# Fitting a nanobody to a helix and loop of a DUF6894 protein

This site on a DUF6894 domain-containing protein from Methylobacterium posed a mixed chemical problem. A binder had to cover hydrophobic side chains along a helix while accommodating an adjacent loop that carried both positive and negative charges.

Target sequence: MRSRRLSIGAVMPRYFFHVFDSDACHDHEGKELPNWQAAQVVAILHMGTILQNNAAEISVGDDWHMDVMNETGILLFRLDFSIVRSAILDQISNKYIYLDSNNKDL

Starting nanobody (VHH): QVQLQESGGGLVQAGGSLRLSCVASGRDADVDSVVWFRQAPGKERKFVAAIFGGTLSYAESVKGRFTISRDNAKNTVHLQMNSLKPEDTAVYYCHSFNFDSGDDYWGKGTQVTVSS

Folding the sequences together gives this model.
């Protein structure tokens, strides 16, 4: 571990990335990052990975968020994600209902 | 314990190129999500480039000049740095992230010096 240039009592801060979808996924470990701006970059990258990896499972109408907190538990910023259903989509869905005749009663 | 090691730094003239490597070793070593940071003398570490789940991202100051890539067979991430400028002079660090395990690791850094 390299400690150069982290002089005067400096320990790299920790930031915690809590994800709240249908379940709360608390980040108990945190990540050592130089400042909140770096934490923002990492949060955005992490959210992108979650979206990419779960694109087939995420549904219209879903929402969730990621809270980024510092070591003292202060919320620094939140990233929100949502897919908002329009009234037109409701009308289209009724007309072109995905029929679950094979899957029955959903 | 996972350890990261950067290599490939050195002294180069402006306009030149260097290729940095970040190699992960140890139990459960993983370079799936890696960010390169750099620290110029007297400054804080700043974002340079990232590879997260196959997605590539770059700081505006390095776009078009730097390319990040991954070699999964070798647990290695590379940073190809072209058209180097004196402003790129810094210690370059790689930082790995595993959001499933919650672990993160820093490398020891490699010095890049670009002379005018």
């Amino acid at each position: 571990m390299r400690s150069r240039r982290l002089s005067i009592g400096a320990v790299m801060p920790r930031y915690f990335f809590h994800v709240f979808d249908s379940d709360a996924c608390h980040d108990h470990e945190g990540k050592e990052l130089p400042n909140w701006q770096a934490a923002q970059v990492v949060a955005i990258l992490h959210m992108g990975t979650i979206l990419q990896n779960n694109a087939a499972e995420i549904s219209v109408g879903d929402d969730w968020h990621m809270d980024v907190m510092n070591e003292t538990g202060i919320l620094l910023f939140r990233l929100d994600f949502s897919i908002v259903r329009s009234a037109i989509l409701d009308q289209i869905s009724n007309k072109y209902i995905y029929l679950d005749s094979n899957n029955k009663d959903l | 314990q996972v350890q990261l090691q950067e290599s490939g730094g050195g002294l180069v003239q402006a306009g030149g190129s260097l290729r940095l490597s970040c190699v992960a070793s140890g139990r459960d070593a993983d370079v799936d999500s890696v960010v390169w940071f750099r620290q110029a003398p007297g400054k804080e570490r700043k974002f340079v480039a990232a590879i997260f789940g196959g997605t590539l991202s770059y700081a505006e100051s390095v776009k078009g000049r730097f390319t990040i890539s991954r070699d999964n067979a070798k647990n290695t991430v590379h940073l190809q740095m072209n058209s180097l400028k004196p402003e790129d002079t810094a210690v370059y660090y790689c930082h790995s992230f595993n959001f499933d395990s919650g672990d993160d690791y820093w490398g020891k850094g490699t010095q890049v010096t670009v002379s005018s």

Numbering is sequential along each chain and follows no antibody scheme. All structures and outcomes were computed, and none was confirmed by experiment.

In the starting model, the nanobody's CDR2 lay against the target helix at Leu45, His46 and Gln52. CDR3 reached from that helix to the target's Arg14, Lys31 and Glu32, while framework residues covered target Met12, Leu33, Pro34, Ala38 and Val41. Every mutation was made in the binder, on the current lead, meaning the best design up to that point.

## Trial 1: Gly54Glu, Phe99Leu, Asp104Asn

With Gly54Glu, Phe99Leu and Asp104Asn, predicted binding was far weaker than at the start, and no reliable pose emerged. Asp104 had formed a salt bridge with target Arg14, which neutral asparagine cannot reproduce, and Phe99 had rested against target Lys31 and His46. Either change could have been costly, as could the added charge at position 54.

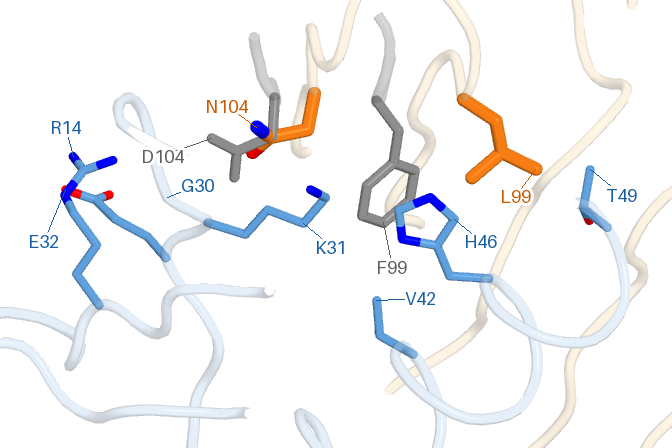
Asp104Asn and Phe99Leu near target Arg14, Lys31 and His46, with old side chains gray, new ones orange and target residues blue. Only one of the repeated predictions is pictured each time, with dashes for its possible hydrogen bonds; some don't hold up in repeat predictions, and the text doesn't count them.

## Trial 2: Phe52Met, Gly53Ala, Phe99Met

Phe52Met, Gly53Ala and Phe99Met made a much poorer predicted binder, which could not be placed with confidence. Phe52 had covered target Leu45 and His46, while Gly53 grazed target Thr49 and Gln52. Exchanging two rigid rings for flexible chains may have loosened the fit around His46.

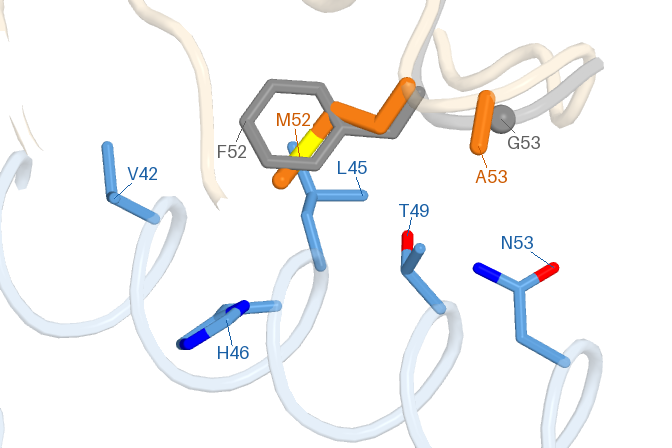
Phe52Met and Gly53Ala beside target Leu45, His46 and Thr49.

## Trial 3: Phe52Ile, Thr55Asn, Asn98Pro

Together, Phe52Ile, Thr55Asn and Asn98Pro were predicted to be about neutral, so the starting design remained the current lead. Ile52 met target Val42 and Leu45, and both its backbone and Asn55 hydrogen-bonded to target Thr49. However, binder His95 and Phe97 lost contact with target Leu33, perhaps cancelling those gains.

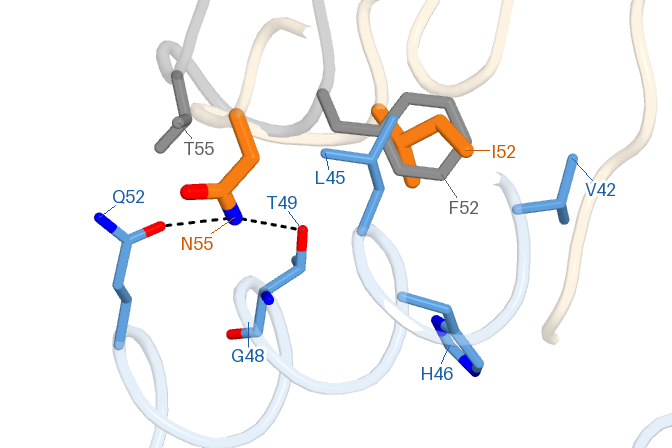
Phe52Ile and Thr55Asn along target Val42, Leu45, Thr49 and Gln52.

## Trial 4: Thr55Gln, Phe97Leu, Tyr105Asp

Predicted affinity rose with Thr55Gln, Phe97Leu and Tyr105Asp, and all three were carried forward. Leu97 kept the ring's contacts with target Lys31 and Val42 but gave up Leu33, while binder Asp104 gained packing against target Glu32. Gln55 only brushed target Gln52, to which threonine had hydrogen-bonded, and position 105 had no stable contact before or after. The smaller leucine may have let CDR3 settle better, but the contacts did not clearly explain the gain.

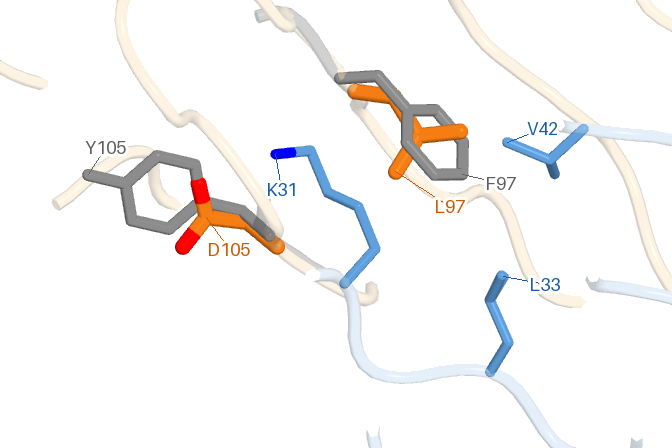
Phe97Leu and Tyr105Asp, shown with target Lys31, Leu33 and Val42.

## Trial 5: Leu97Gln, Asp104Ser

Leu97Gln and Asp104Ser were predicted to diminish binding sharply, leaving no dependable pose. Glutamine put a polar amide where leucine had touched target Val42 and Lys31, and serine removed the charge facing target Arg14. The two possible costs could not be separated.

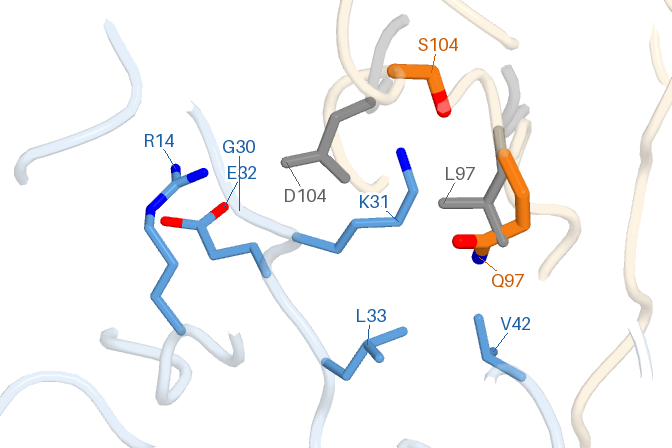
Asp104Ser and Leu97Gln near target Arg14, Lys31, Glu32 and Val42.

## Trial 6: Phe52Ile, Gln55Thr, Leu97Phe

Combining Phe52Ile with the reversions Gln55Thr and Leu97Phe made predicted affinity fall steeply. The current lead's Phe52 had lain on target Leu45 and His46, and its Leu97 on target Lys31 and Val42, but the variant's placement was uncertain. The contacts offered no explanation, since Ile52 and Phe97 had coexisted in trial 3.

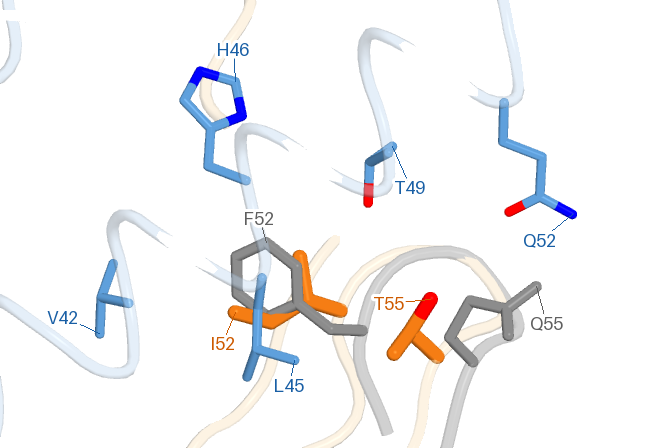
Phe52Ile and Gln55Thr with target Leu45, His46 and Gln52.

## Trial 7: Asp28Gly, Phe52Ile, Ser57Ala

Asp28Gly, Phe52Ile and Ser57Ala gave a better predicted binder, which became the current lead. Ile52 retained target Leu45 and His46, added Val42 and formed a backbone hydrogen bond to Thr49. Ala57 packed against target Leu45, which serine had only skimmed, and binder Gln55 settled onto Leu45 and Thr49. Position 28 made no lasting contact.

Compact nonpolar side chains plausibly fitted the helix well enough to outweigh losses elsewhere, including binder Trp106's hydrogen bond to the backbone of target Glu32.

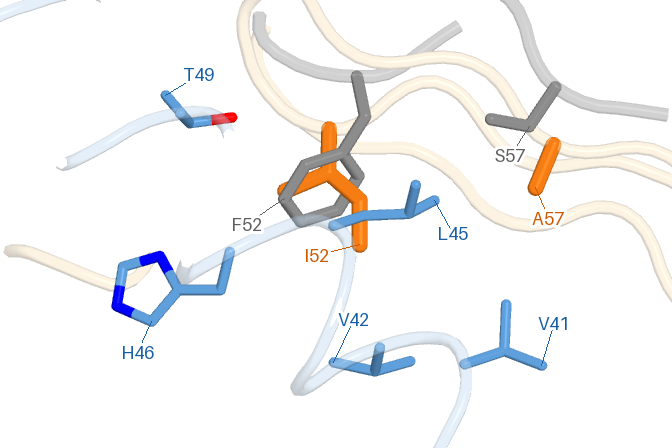
Phe52Ile and Ser57Ala beside target Val42, Leu45, His46 and Thr49.

## Trial 8: Gln55Thr, Leu56Ile, Leu97Phe

Predicted binding was weaker after Gln55Thr, Leu56Ile and Leu97Phe. Thr55 exchanged glutamine's hydrogen bond to target Gln52 for bonds to Thr49 and the Leu45 backbone. Ile56 stayed marginal, and Phe97 touched the same target residues as leucine. Glutamine's reach or leucine's shape may have mattered, because extra contacts elsewhere did not rescue the variant.

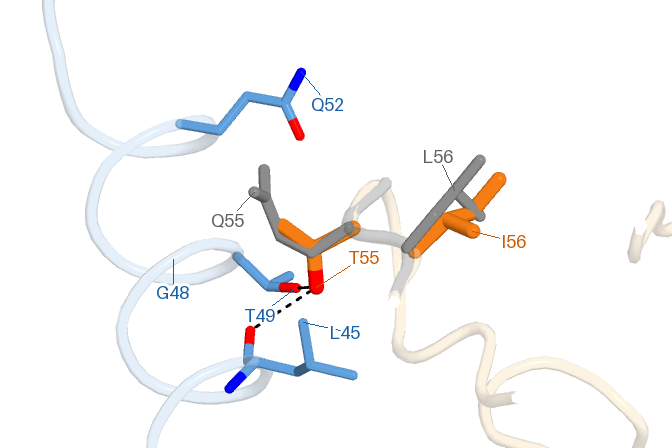
Gln55Thr and Leu56Ile near target Leu45, Gly48, Thr49 and Gln52.

## Trial 9: Asn98Tyr, Gly102Tyr, Asp104Met

Asn98Tyr, Gly102Tyr and Asp104Met were predicted to be strongly deleterious, and yielded no convincing complex. Methionine could not pair with target Arg14 as aspartate had. The tyrosines also added bulk where smaller residues had lightly touched the target loop around Lys31, possibly crowding it.

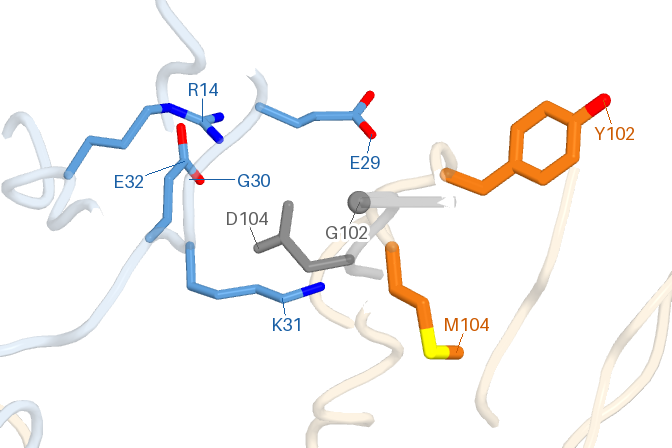
Asp104Met and Gly102Tyr with target Arg14 and Glu29 through Glu32.

## Trial 10: Gly54Ser, Asn98Ile, Phe99Leu

Predicted affinity fell far below the current lead's with Gly54Ser, Asn98Ile and Phe99Leu, and the pose became unreliable. Gly54 and Asn98 had been peripheral, whereas Phe99 had spanned target Lys31, Val42 and His46. Loss of that broad ring was a likely cause, although the other mutations could have distorted the binder's loops.

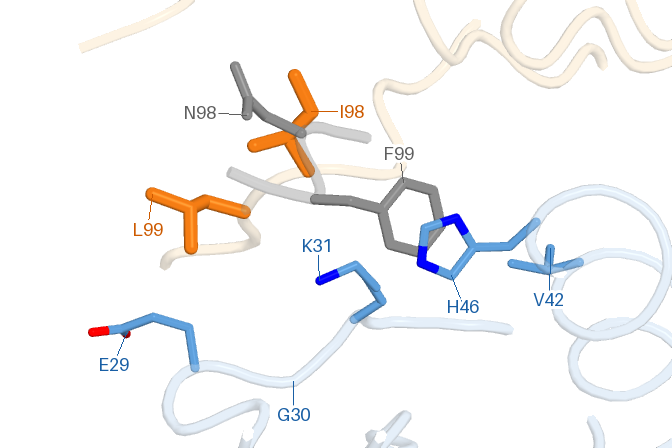
Phe99Leu and Asn98Ile, laid onto the earlier design's pose, near target Lys31, Val42 and His46.

## Trial 11: Val31Ile, Gln55Thr, Phe99Ser

The variant carrying Val31Ile, Gln55Thr and Phe99Ser was a far poorer predicted binder, with no trustworthy placement. Binder Val31 had made no consistent contact. Serine was probably too small and polar to replace Phe99 against target Val42 and His46, and shortening Gln55 risked its hydrogen bond to target Gln52.

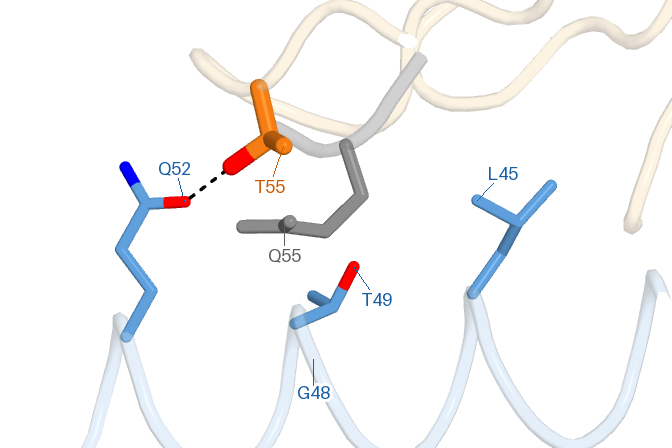
Gln55Thr beside target Leu45, Gly48, Thr49 and Gln52.

## Trial 12: Ile52Thr, Leu56Arg, Asp104Tyr

Ile52Thr, Leu56Arg and Asp104Tyr were predicted to diminish binding greatly, and the geometry was left unresolved. Threonine introduced a hydroxyl where isoleucine had covered target Val42 and Leu45, arginine added charge nearby, and tyrosine removed the acidic partner of target Arg14. Any of these could have contributed.

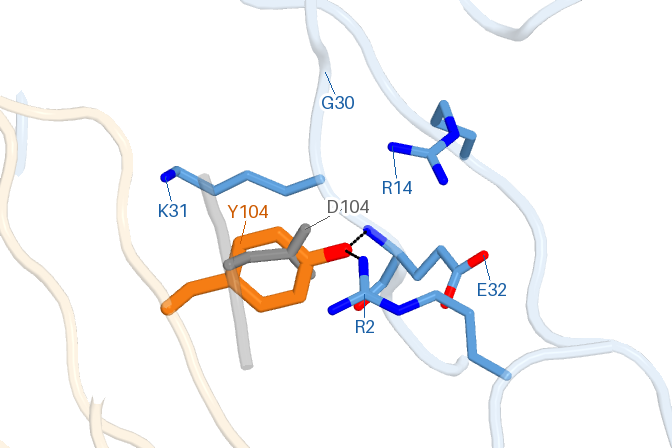
Asp104Tyr with target Arg2, Arg14, Lys31 and Glu32.

## Trial 13: Asp30Asn, Leu56Ile

Asp30Asn and Leu56Ile were predicted to boost binding, and both entered the current lead. Position 30 still lacked stable contact, and Ile56, like leucine, only grazed target Leu45. Elsewhere, the backbone of binder Asn98 gained a hydrogen bond to target Lys31. This suggested an indirect effect through loop shape or charge, attributable to neither mutation alone.

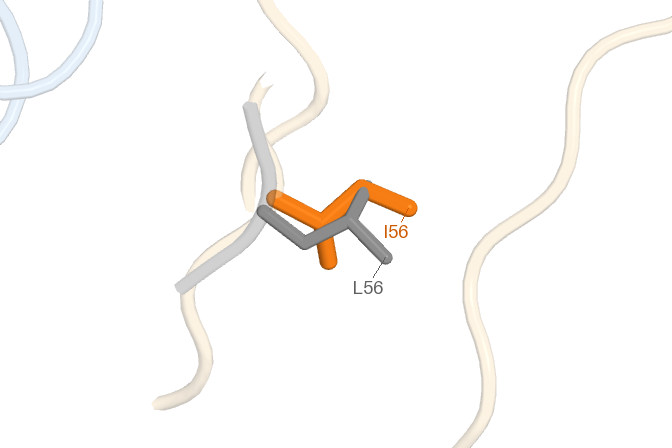
Leu56Ile, with no target residue close enough to be drawn.

## Trial 14: Ala57Val, Ser101His, Asp104Glu

With Ala57Val, Ser101His and Asp104Glu, predicted binding was much weaker and no pose was well supported. Glutamate preserved the charge, but its extra methylene may have misaligned the bonds to target Arg14 and the Glu32 backbone. Alternatively, valine may have crowded target Leu45, or histidine the loop at target Glu29.

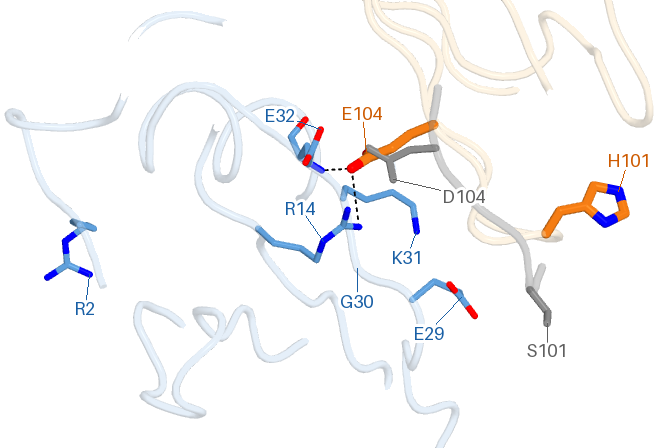
Asp104Glu and Ser101His near target Arg14, Glu29 and Glu32.

## Trial 15: Ile52Thr, Gly54Leu, Ala57Asp

Ile52Thr, Gly54Leu and Ala57Asp brought a large fall in predicted affinity, along with a different pose. Positions 52 and 57 both left target Leu45: Thr52 moved to target Val41, and Asp57 to target Pro34 and Asn35. Leu54 found no steady partner. Burying a hydroxyl and a carboxylate against the hydrophobic helix face was presumably too costly.

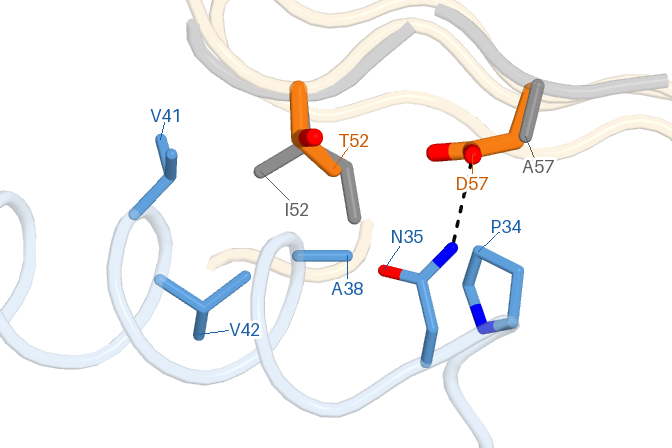
Ile52Thr and Ala57Asp near target Pro34, Asn35 and Val41, with the old binder laid onto the new pose.

## Trial 16: Gly53Ser, Leu97Ile

Gly53Ser and Leu97Ile were predicted to be deleterious. Ser53 pressed more closely on target Thr49, and Ile97 kept leucine's contacts with target Lys31 and Val42. However, binder Ile52 lost target Val42, and binder Asn98 lost its backbone bond to Lys31. Added bulk at 53 or branching near the backbone at 97 may have displaced these neighbors.

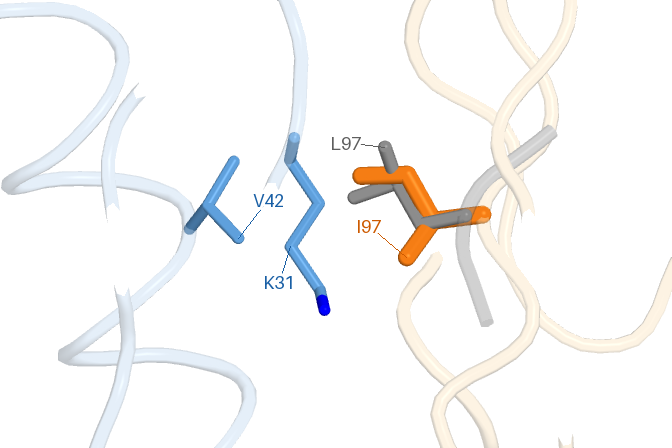
Leu97Ile beside target Lys31 and Val42.

## The final design and what the target wants

The best design came from trial 13, with far stronger predicted binding than the start and a confidently modelled interface. It carried Asp28Gly, Asp30Asn, Phe52Ile, Thr55Gln, Leu56Ile, Ser57Ala, Phe97Leu and Tyr105Asp.

Final sequence: QVQLQESGGGLVQAGGSLRLSCVASGRGANVDSVVWFRQAPGKERKFVAAIIGGQIAYAESVKGRFTISRDNAKNTVHLQMNSLKPEDTAVYYCHSLNFDSGDDDWGKGTQVTVSS

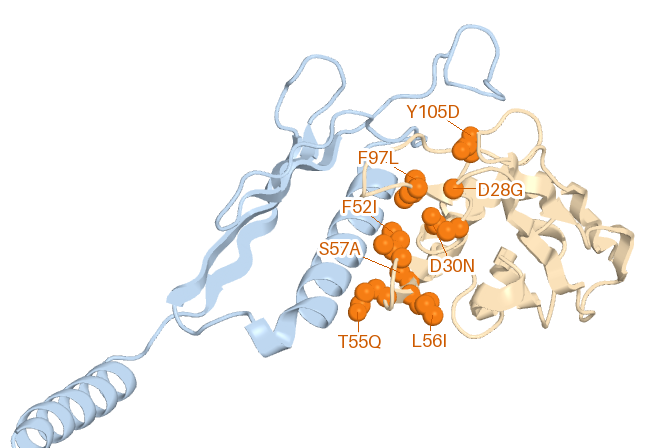
The final complex, with the target pale blue, the binder pale orange and side chains that differ from the start as orange spheres.

No mutation was tested alone, so each positional preference is an inference. Along the target helix, the predictions favored compact nonpolar residues, Ile52 and Ala57, against target Leu45, with Gln55 reaching target Gln52. Between helix and loop, they favored leucine at 97 and phenylalanine at 99 over target Lys31 and Val42. Opposite target Arg14 they favored a short acid, Asp104. The binder's framework residues Phe37, Arg45, Phe47 and Trp106 completed the interface but were never varied.

The predictions argued most consistently against replacing Phe99 or Asp104, since every variant that did so fared far worse, even with glutamate at 104. They also disfavored designs with threonine at 52, aspartate at 57 or glutamine at 97, all of which put polar groups at positions facing the target's hydrophobic helix surface.